Client: The target is an SRPBCC domain-containing protein from Chloroflexota.

Target sequence: MTANPETVVIKSILVHRELATAFRLWTEHIRSWWPAGHSLSGDPKTQVFLEGWVGGRFFERTSNGDELVWGHVTRWEPPYRLGHTWFLGSGQNLPSEVEVTFTPAGEGITRVEVSHRGPEHIGEVWWTIKARFHAGWEKVLGEFQHFN

Starting minibinder: QPIPDLSKEEMELGLIADDPDLPEETKAKIRAVMKRYGFKSPFAFLDAAVQVLAERKREAREQQ

Backbone model:
């Protein structure tokens, strides 16, 4: 029996913030740090929103008022964890799943980890696009780290 | 909303559409497809291509 390839993109950083503060900055202040140009619209002035409850939207609002949904919140456990679906690069009919966790990593330091899993039934498709999500989350986490 | 009717070649371009390290010739093809179908970003093109590929895989499985 051979081991299957890993199907999860995992990236983590350390930020110099207390746990609850890191969670709040990730969530309530997402539009202040989310990478420019990392969006469905390509609008450089697009604003990013993350609604803080299960069933809420993760979406952008473009400069002319269009709202484009990127996913829906599936878990909301402040200050430790949030989860959401992700439509960017997998389509609304094939949602991938993201979990962001916050754990203590020393006094005034928090580990922020993104775990991104593709739909199991599109395995070879996921393998093809996994590198894109790897690069995308590296950019997102780098911007958050810089923001802090 | 209908999934765009991408050709096989167009779908394959979409799957790599957001890669910054592609040859300029390939990037030009990607931009041309994006203009043709109205994709506003390479990420939107990738999203559409994944949906086309997944639909074709589903259809092939149902015919077996």
């Amino acid at each position: 029996m051979t081991a299957n390839p890993e199907t999860v993109v995992i990236k983590s950083i350390l930020v110099h913030r207390e746990l609850a503060t890191a969670f709040r900055l990730w969530t309530e202040h997402i539009r202040s740090w989310w990478p420019a140009g990392h969006s469905l619209s390509g609008d450089p002035k697009t604003q990013v929103f993350l609604e803080g409850w299960v069933g809420g939207r993760f979406f952008e609002r473009t400069s002319n008022g269009d709202e484009l949904v990127w996913g829906h919140v599936t878990r909301w456990e402040p200050p430790y964890r949030l989860g959401h679906t992700w439509f960017l690069g997998s389509g609304q009919n094939l949602p991938s799943e993201v979990e962001v966790t916050f754990t203590p990593a020393g006094e005034g330091i928090t580990r922020v980890e993104v775990s991104h899993r593709g739909p199991e039934h599109i395995g070879e498709v996921w393998w093809t696009i996994k590198a894109r999500f790897h690069a995308g989350w590296e950019k997102v986490l780098g911007e958050f780290q810089h923001f802090n | 909303q209908p999934i765009p009717d991408l050709s096989k070649e167009e779908m394959e371009l979409g799957l790599i559409a957001d890669d910054p390290d592609l040859p300029e010739e390939t990037k030009a093809k990607i931009r041309a497809v994006m203009k043709r179908y109205g994709f506003k970003s390479p990420f939107a093109f990738l999203d559409a291509a994944v949906q086309v590929l997944a639909e074709r895989k589903r259809e092939a499985r149902e015919q077996q």

Consultant: All structures and binding outcomes here are computational predictions, and none has been measured.

Client: What does I16V do, in the binder's first helix?

Consultant: The modelled interface is essentially unchanged, so the starting design remains the baseline. Ile16 has no stable contact with the target, and the smaller valine only grazes the target's Arg132. Binder Lys40 loses its contact with target Ser41, at no apparent cost.

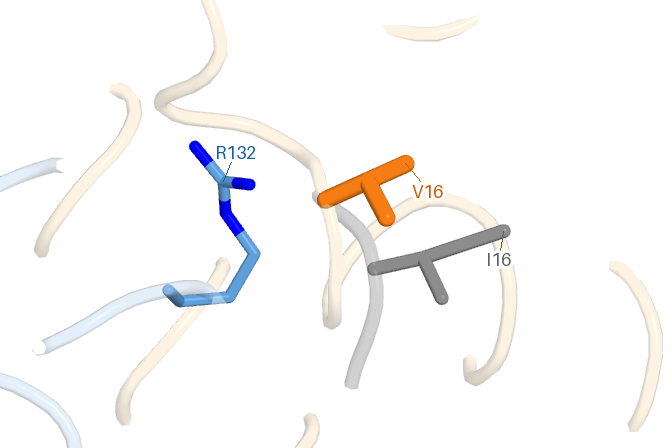
I16V is shown with target Arg132, with the old side chain in gray, the new one in orange and the target in blue. Here and below, any dashes link polar atoms that lie close in one sampled model; only those that persist from model to model count as bonds in the text.

Client: How about D19T+K40F, both in loops?

Consultant: That candidate comes out behind in the prediction and is dropped. In the baseline, binder Asp19 forms a salt bridge with target Arg132, and binder Lys40 rests against target Ser41. Threonine cannot supply that negative charge, but no reliable pose emerges, and either replacement could be responsible.

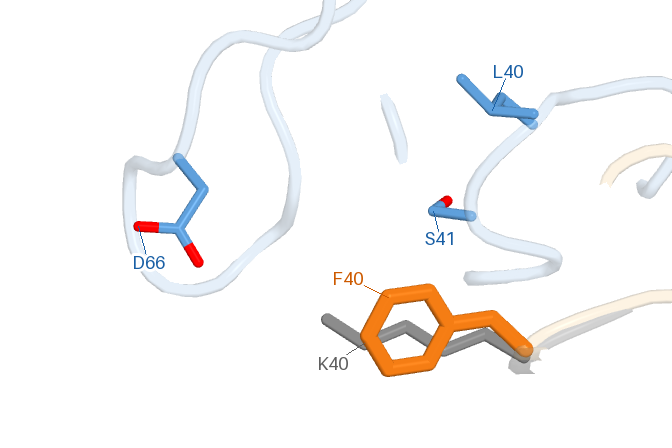
K40F is shown with target Leu40, Ser41 and Asp66.

Client: And L15I+A44V+A54P?

Consultant: The modelled interface deteriorates, and the baseline stays. Binder Leu15 only brushes target Thr128 and Ile129, binder Ala44 brushes target Leu40, and binder Ala54 sits against target Leu94. Proline could disrupt the third helix, though that is a guess with three replacements and no trustworthy pose.

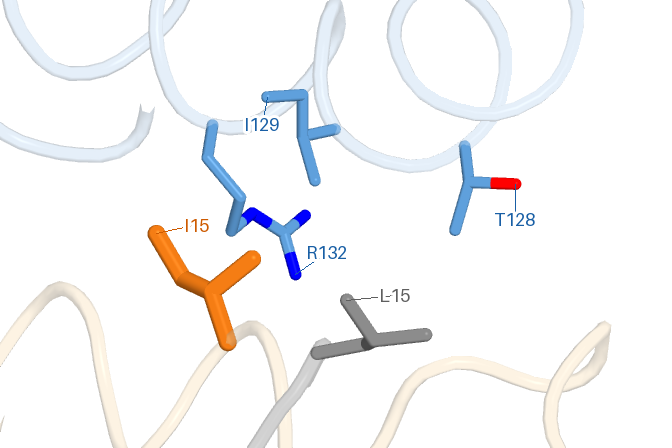
L15I, laid onto the earlier design's pose, is shown with target Thr128, Ile129 and Arg132.

Client: What happens with I16V+K40P+D47N?

Consultant: The modelled interface improves, and all three enter the baseline. In the binder's third helix, Asp47 hydrogen-bonds to the backbone of target Gly89 and Ser90. Asn47 extends that bonding to target Phe87 and Gly91, plausibly because its amide can donate hydrogen bonds as well as accept them. Binder Pro40 keeps the contact with target Ser41, and binder Val16 makes no lasting contact. I16V is neutral alone, but the other two cannot be separated here.

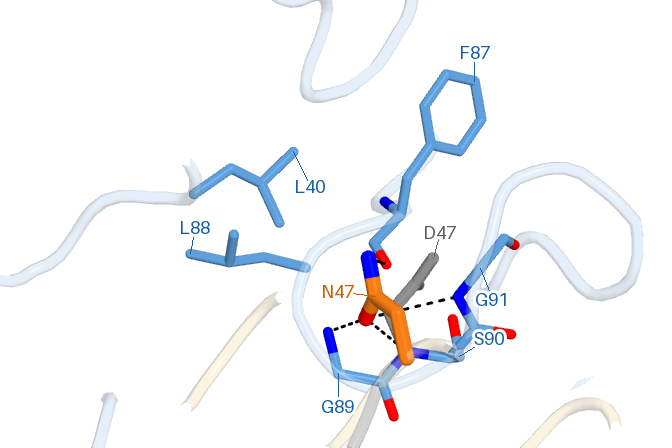
D47N is shown with target Leu40 and the loop from Phe87 to Gly91.

Client: What about S41N+F43Y?

Consultant: It falls far behind in the prediction and is set aside. The binder's loop residue Ser41 hydrogen-bonds to the backbone of target Ser39 and Leu40, while binder Phe43, in the third helix, lies against target His38, Ser39 and Leu88. Both replacements add polar bulk, which may crowd this spot, but there is no dependable pose to confirm it.

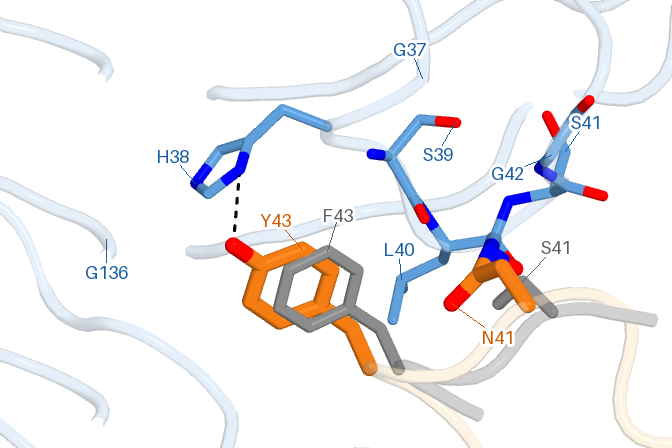
F43Y and S41N are shown with the target loop from Gly37 to Gly42, and target Gly136.

Client: What does N47E give?

Consultant: The prediction is about level, so Asn47 stays in the binder. Glutamate gives up the backbone hydrogen bonds to the target's Phe87 to Gly91 loop and just leans on Gly91. The contacts don't explain why this costs so little, but those bonds appear dispensable in this setting.

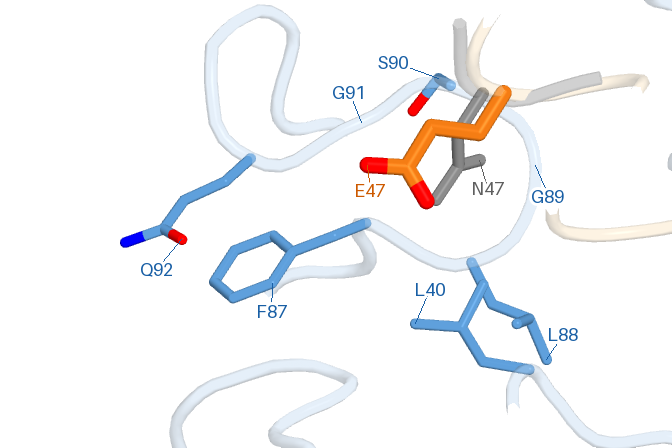
N47E is shown with target Leu40 and the stretch from Phe87 to Gln92.

Client: And Q1Y+D19E+N47T?

Consultant: This one comes out behind in the prediction, with no convincing pose, and is not kept. Binder Gln1 has no regular target contact to lose. Glutamate at 19 keeps the charge that pairs with target Arg132 but lengthens its reach, and threonine at 47 puts a branched side chain where asparagine bonds to the target's backbone. No single replacement can be blamed.

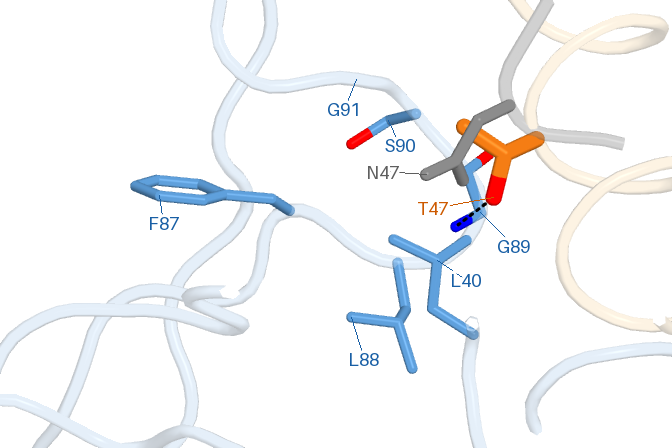
N47T is shown with target Leu40 and the loop from Phe87 to Gly91.

Client: What does S41N do alone?

Consultant: The modelled interface deteriorates sharply, so the binder keeps Ser41. This replacement suffices for a large loss without F43Y. No reliable pose is found, but I infer that serine's small hydroxyl fits against the backbone of target Ser39 and Leu40 in a way the longer amide cannot.

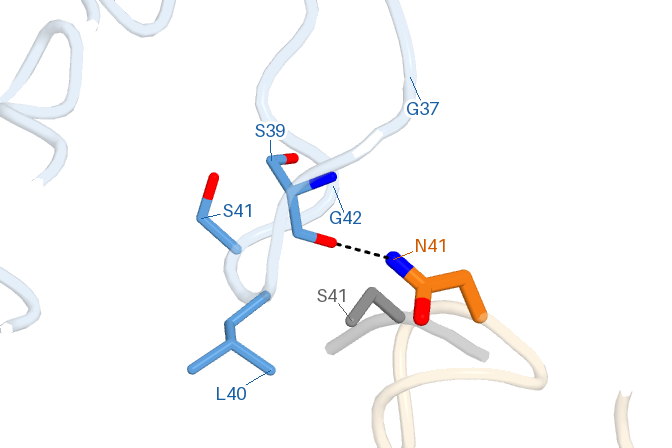
S41N is shown with target Gly37, Ser39, Leu40, Ser41 and Gly42.

Client: How does P40Y fare?

Consultant: It comes out behind in the prediction, and the baseline holds. Binder Pro40 rests on target Ser41, whereas the tyrosine version has no clear placement. The earlier candidate with Phe40 also loses ground, so an aromatic ring may suit this loop poorly.

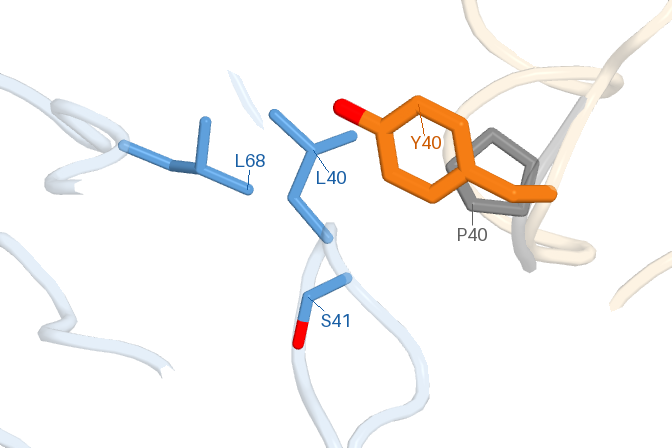
P40Y is shown with target Leu40, Ser41 and Leu68.

Client: And N47V?

Consultant: The modelled interface deteriorates, so valine is not adopted. It trades asparagine's backbone hydrogen bonds for nonpolar contact with target Leu40 and Phe87. Its neighbours shift too: binder Phe43 leaves target Leu88 for Leu40 and Trp86, and binder Leu46 and Val50 lose target Gly89 and Ser90, respectively. Since glutamate loses the same bonds harmlessly, the trouble may be how a branched, nonpolar side chain seats the helix.

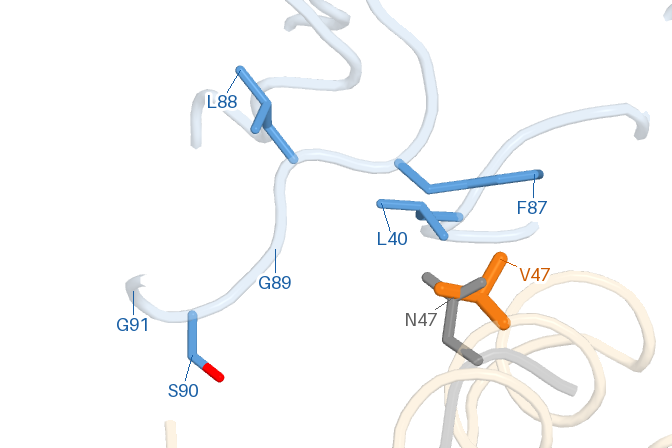
N47V is shown with target Leu40 and the loop from Phe87 to Gly91.

Client: What about L46F, in the third helix?

Consultant: The modelled interface improves greatly, and Phe46 joins the baseline. Leucine touches target Gly89, whereas the ring reaches Ile129, Arg132 and Phe133 on a target helix, probably burying more nonpolar surface. Binder Gln51 gains a hydrogen bond to the backbone of target Ser90. The gain comes even though binder Asn47 loses its bonds to target Ser90 and Gly91, and binder Phe43 leaves target Leu88.

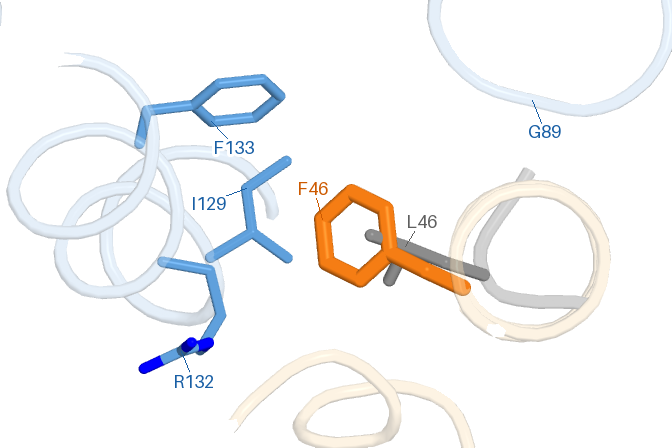
L46F is shown with target Gly89, Ile129, Arg132 and Phe133.

Client: What comes of A44G+F46D+L53I?

Consultant: It lands far behind in the prediction and is discarded, with no credible pose. Aspartate removes the ring lying against target Ile129 and Phe133, glycine may loosen the binder's helix, and isoleucine reshapes the side chain that meets target Val125 and Thr128. Any of these could contribute.

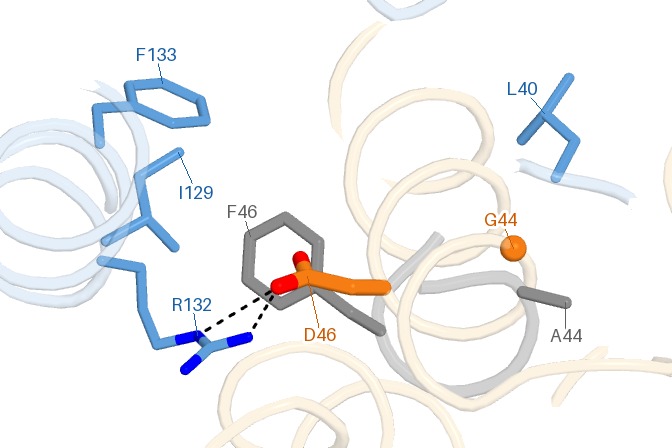
F46D and A44G are shown with target Leu40, Ile129, Arg132 and Phe133.

Client: And Q51N, further along that helix?

Consultant: The modelled interface deteriorates markedly, so the binder retains Gln51. Glutamine lies against target Gly89 and Ser90 and hydrogen-bonds to the latter's backbone. Asparagine keeps only the Gly89 contact. It has the same amide but is one carbon shorter, which suggests that reach matters.

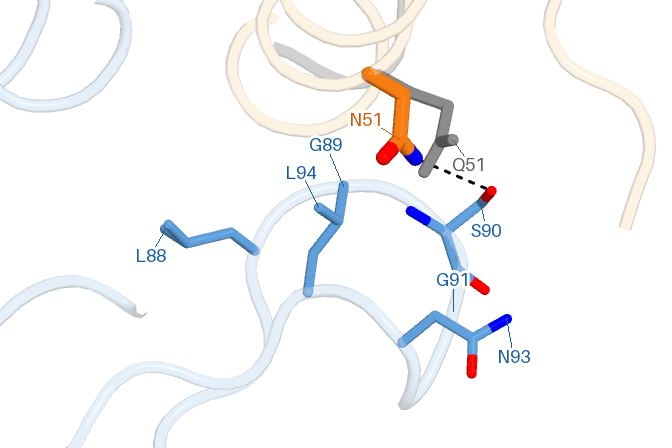
Q51N is shown with target Leu88 to Gly91, Asn93 and Leu94.

Client: How about F43W+N47H?

Consultant: The prediction hardly moves, and the baseline stands. Tryptophan keeps phenylalanine's contacts with target His38, Ser39 and Leu40 and adds target Trp70 and Trp86. Histidine bonds to the backbone of target Phe87 and Leu88, where asparagine bonds to Gly89. The larger pair is accommodated, but the added contact brings no predicted gain.

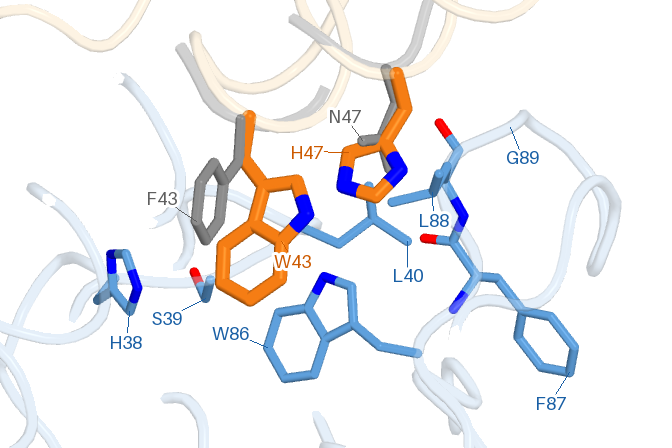
F43W and N47H are shown with target His38 to Leu40 and Trp86 to Gly89.

Client: What does P40K do, restoring the starting residue?

Consultant: That candidate drops far behind in the prediction, so Pro40 stays in the binder. Lysine touches target Ser41 just as proline does, although binder Phe43 loses target His38. So small a change in contacts hardly explains the loss. Proline may help hold the loop in a shape that suits this baseline.

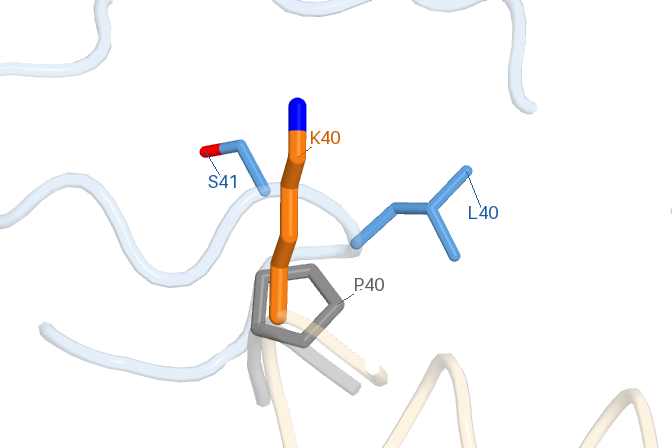
P40K is shown with target Leu40 and Ser41.

Client: And P40K+F46R?

Consultant: The pair comes out ahead in the prediction and becomes the baseline. Binder Lys40 only skims target Ser41 and Gly42. Binder Arg46 gives up the ring's contacts with target Ile129 and Phe133, hydrogen-bonds to the backbone of target Gly89, and lies against target Arg132 despite their like charges. Binder Asn47 regains its bond to target Ser90 as binder Gln51 loses its own. Binder Phe43 returns to target Leu88, and binder Ser41 loses its bond to target Ser39.

Because P40K alone is so costly, Arg46 makes the difference in this setting, perhaps by anchoring the helix to the target's loop. How it would fare alongside Pro40 is unknown.

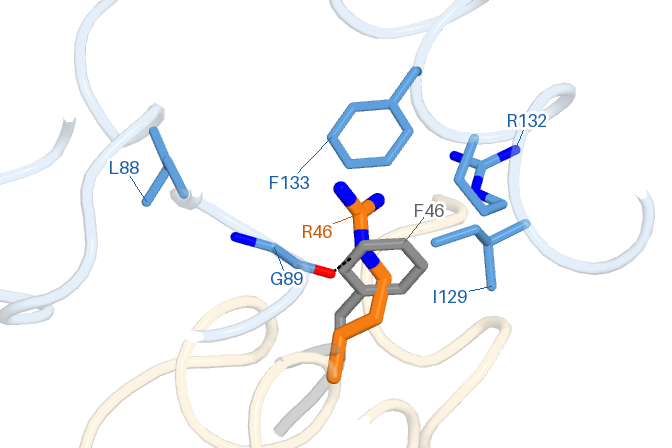
F46R is shown with target Leu88, Gly89, Ile129, Arg132 and Phe133.

Client: What about A44R+R46A+N47E?

Consultant: The modelled interface deteriorates severely, and the baseline is kept. Binder Arg44 presses on target Leu40, which alanine only brushes. Binder Ala46 still touches target Gly89, but loses the hydrogen bond and the contact with target Arg132. Binder Glu47 meets the Gly89 to Gly91 stretch of the target without asparagine's hydrogen bonds, and binder Asp19 loses its salt bridge to target Arg132. These combined losses probably matter, but no replacement is isolated.

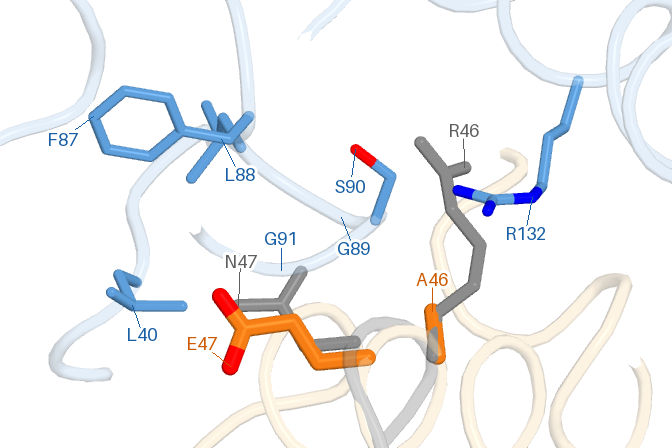
N47E and R46A are shown with target Leu40, Phe87 to Gly91, and Arg132.

Client: Which design is best overall?

Consultant: The one reached with P40K+F46R. It differs from the start by I16V+L46R+D47N and comes out far ahead of it, with a confidently predicted interface.

Final sequence: QPIPDLSKEEMELGLVADDPDLPEETKAKIRAVMKRYGFKSPFAFRNAAVQVLAERKREAREQQ

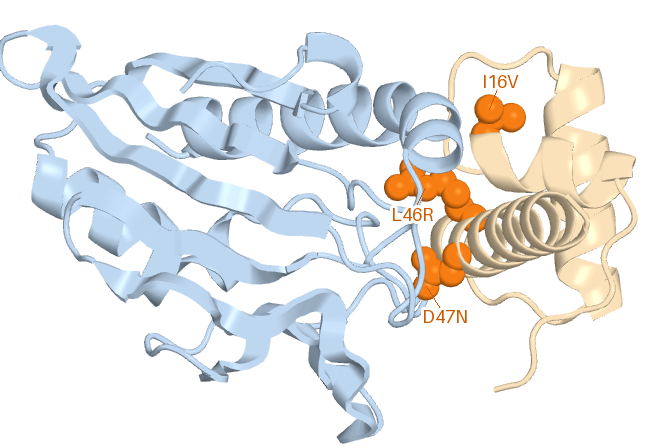
The final complex is shown with the target in pale blue, the binder in pale orange and the side chains that differ from the start as orange spheres.

Client: So what does this target want from a binder?

Consultant: The predictions favor a helix laid along the target's Phe87 to Gly91 loop, with polar side chains that can reach its backbone. On the binder, that means asparagine at 47, though glutamate and histidine are tolerated in some settings, and glutamine rather than asparagine at 51. Position 46 favors a large side chain: phenylalanine against the target's helix with Pro40, or arginine bonding to target Gly89 with Lys40. Beside the target's His38 to Leu40 loop, the predictions favor a small serine at binder position 41, and the best design has phenylalanine at 43.

That design also keeps binder Asp18 and Asp19 paired with target Arg132, binder Lys57 paired with target Glu124, and the nonpolar Val50 and Leu53 against the target's helix, though none of these is tested singly. The predictions argue against Asn41, Val47, Tyr40, and Lys40 alongside Phe46 in the binder. More tentatively, they disfavor a short side chain at 46, losing the charge at 19, and proline or glycine in the third helix.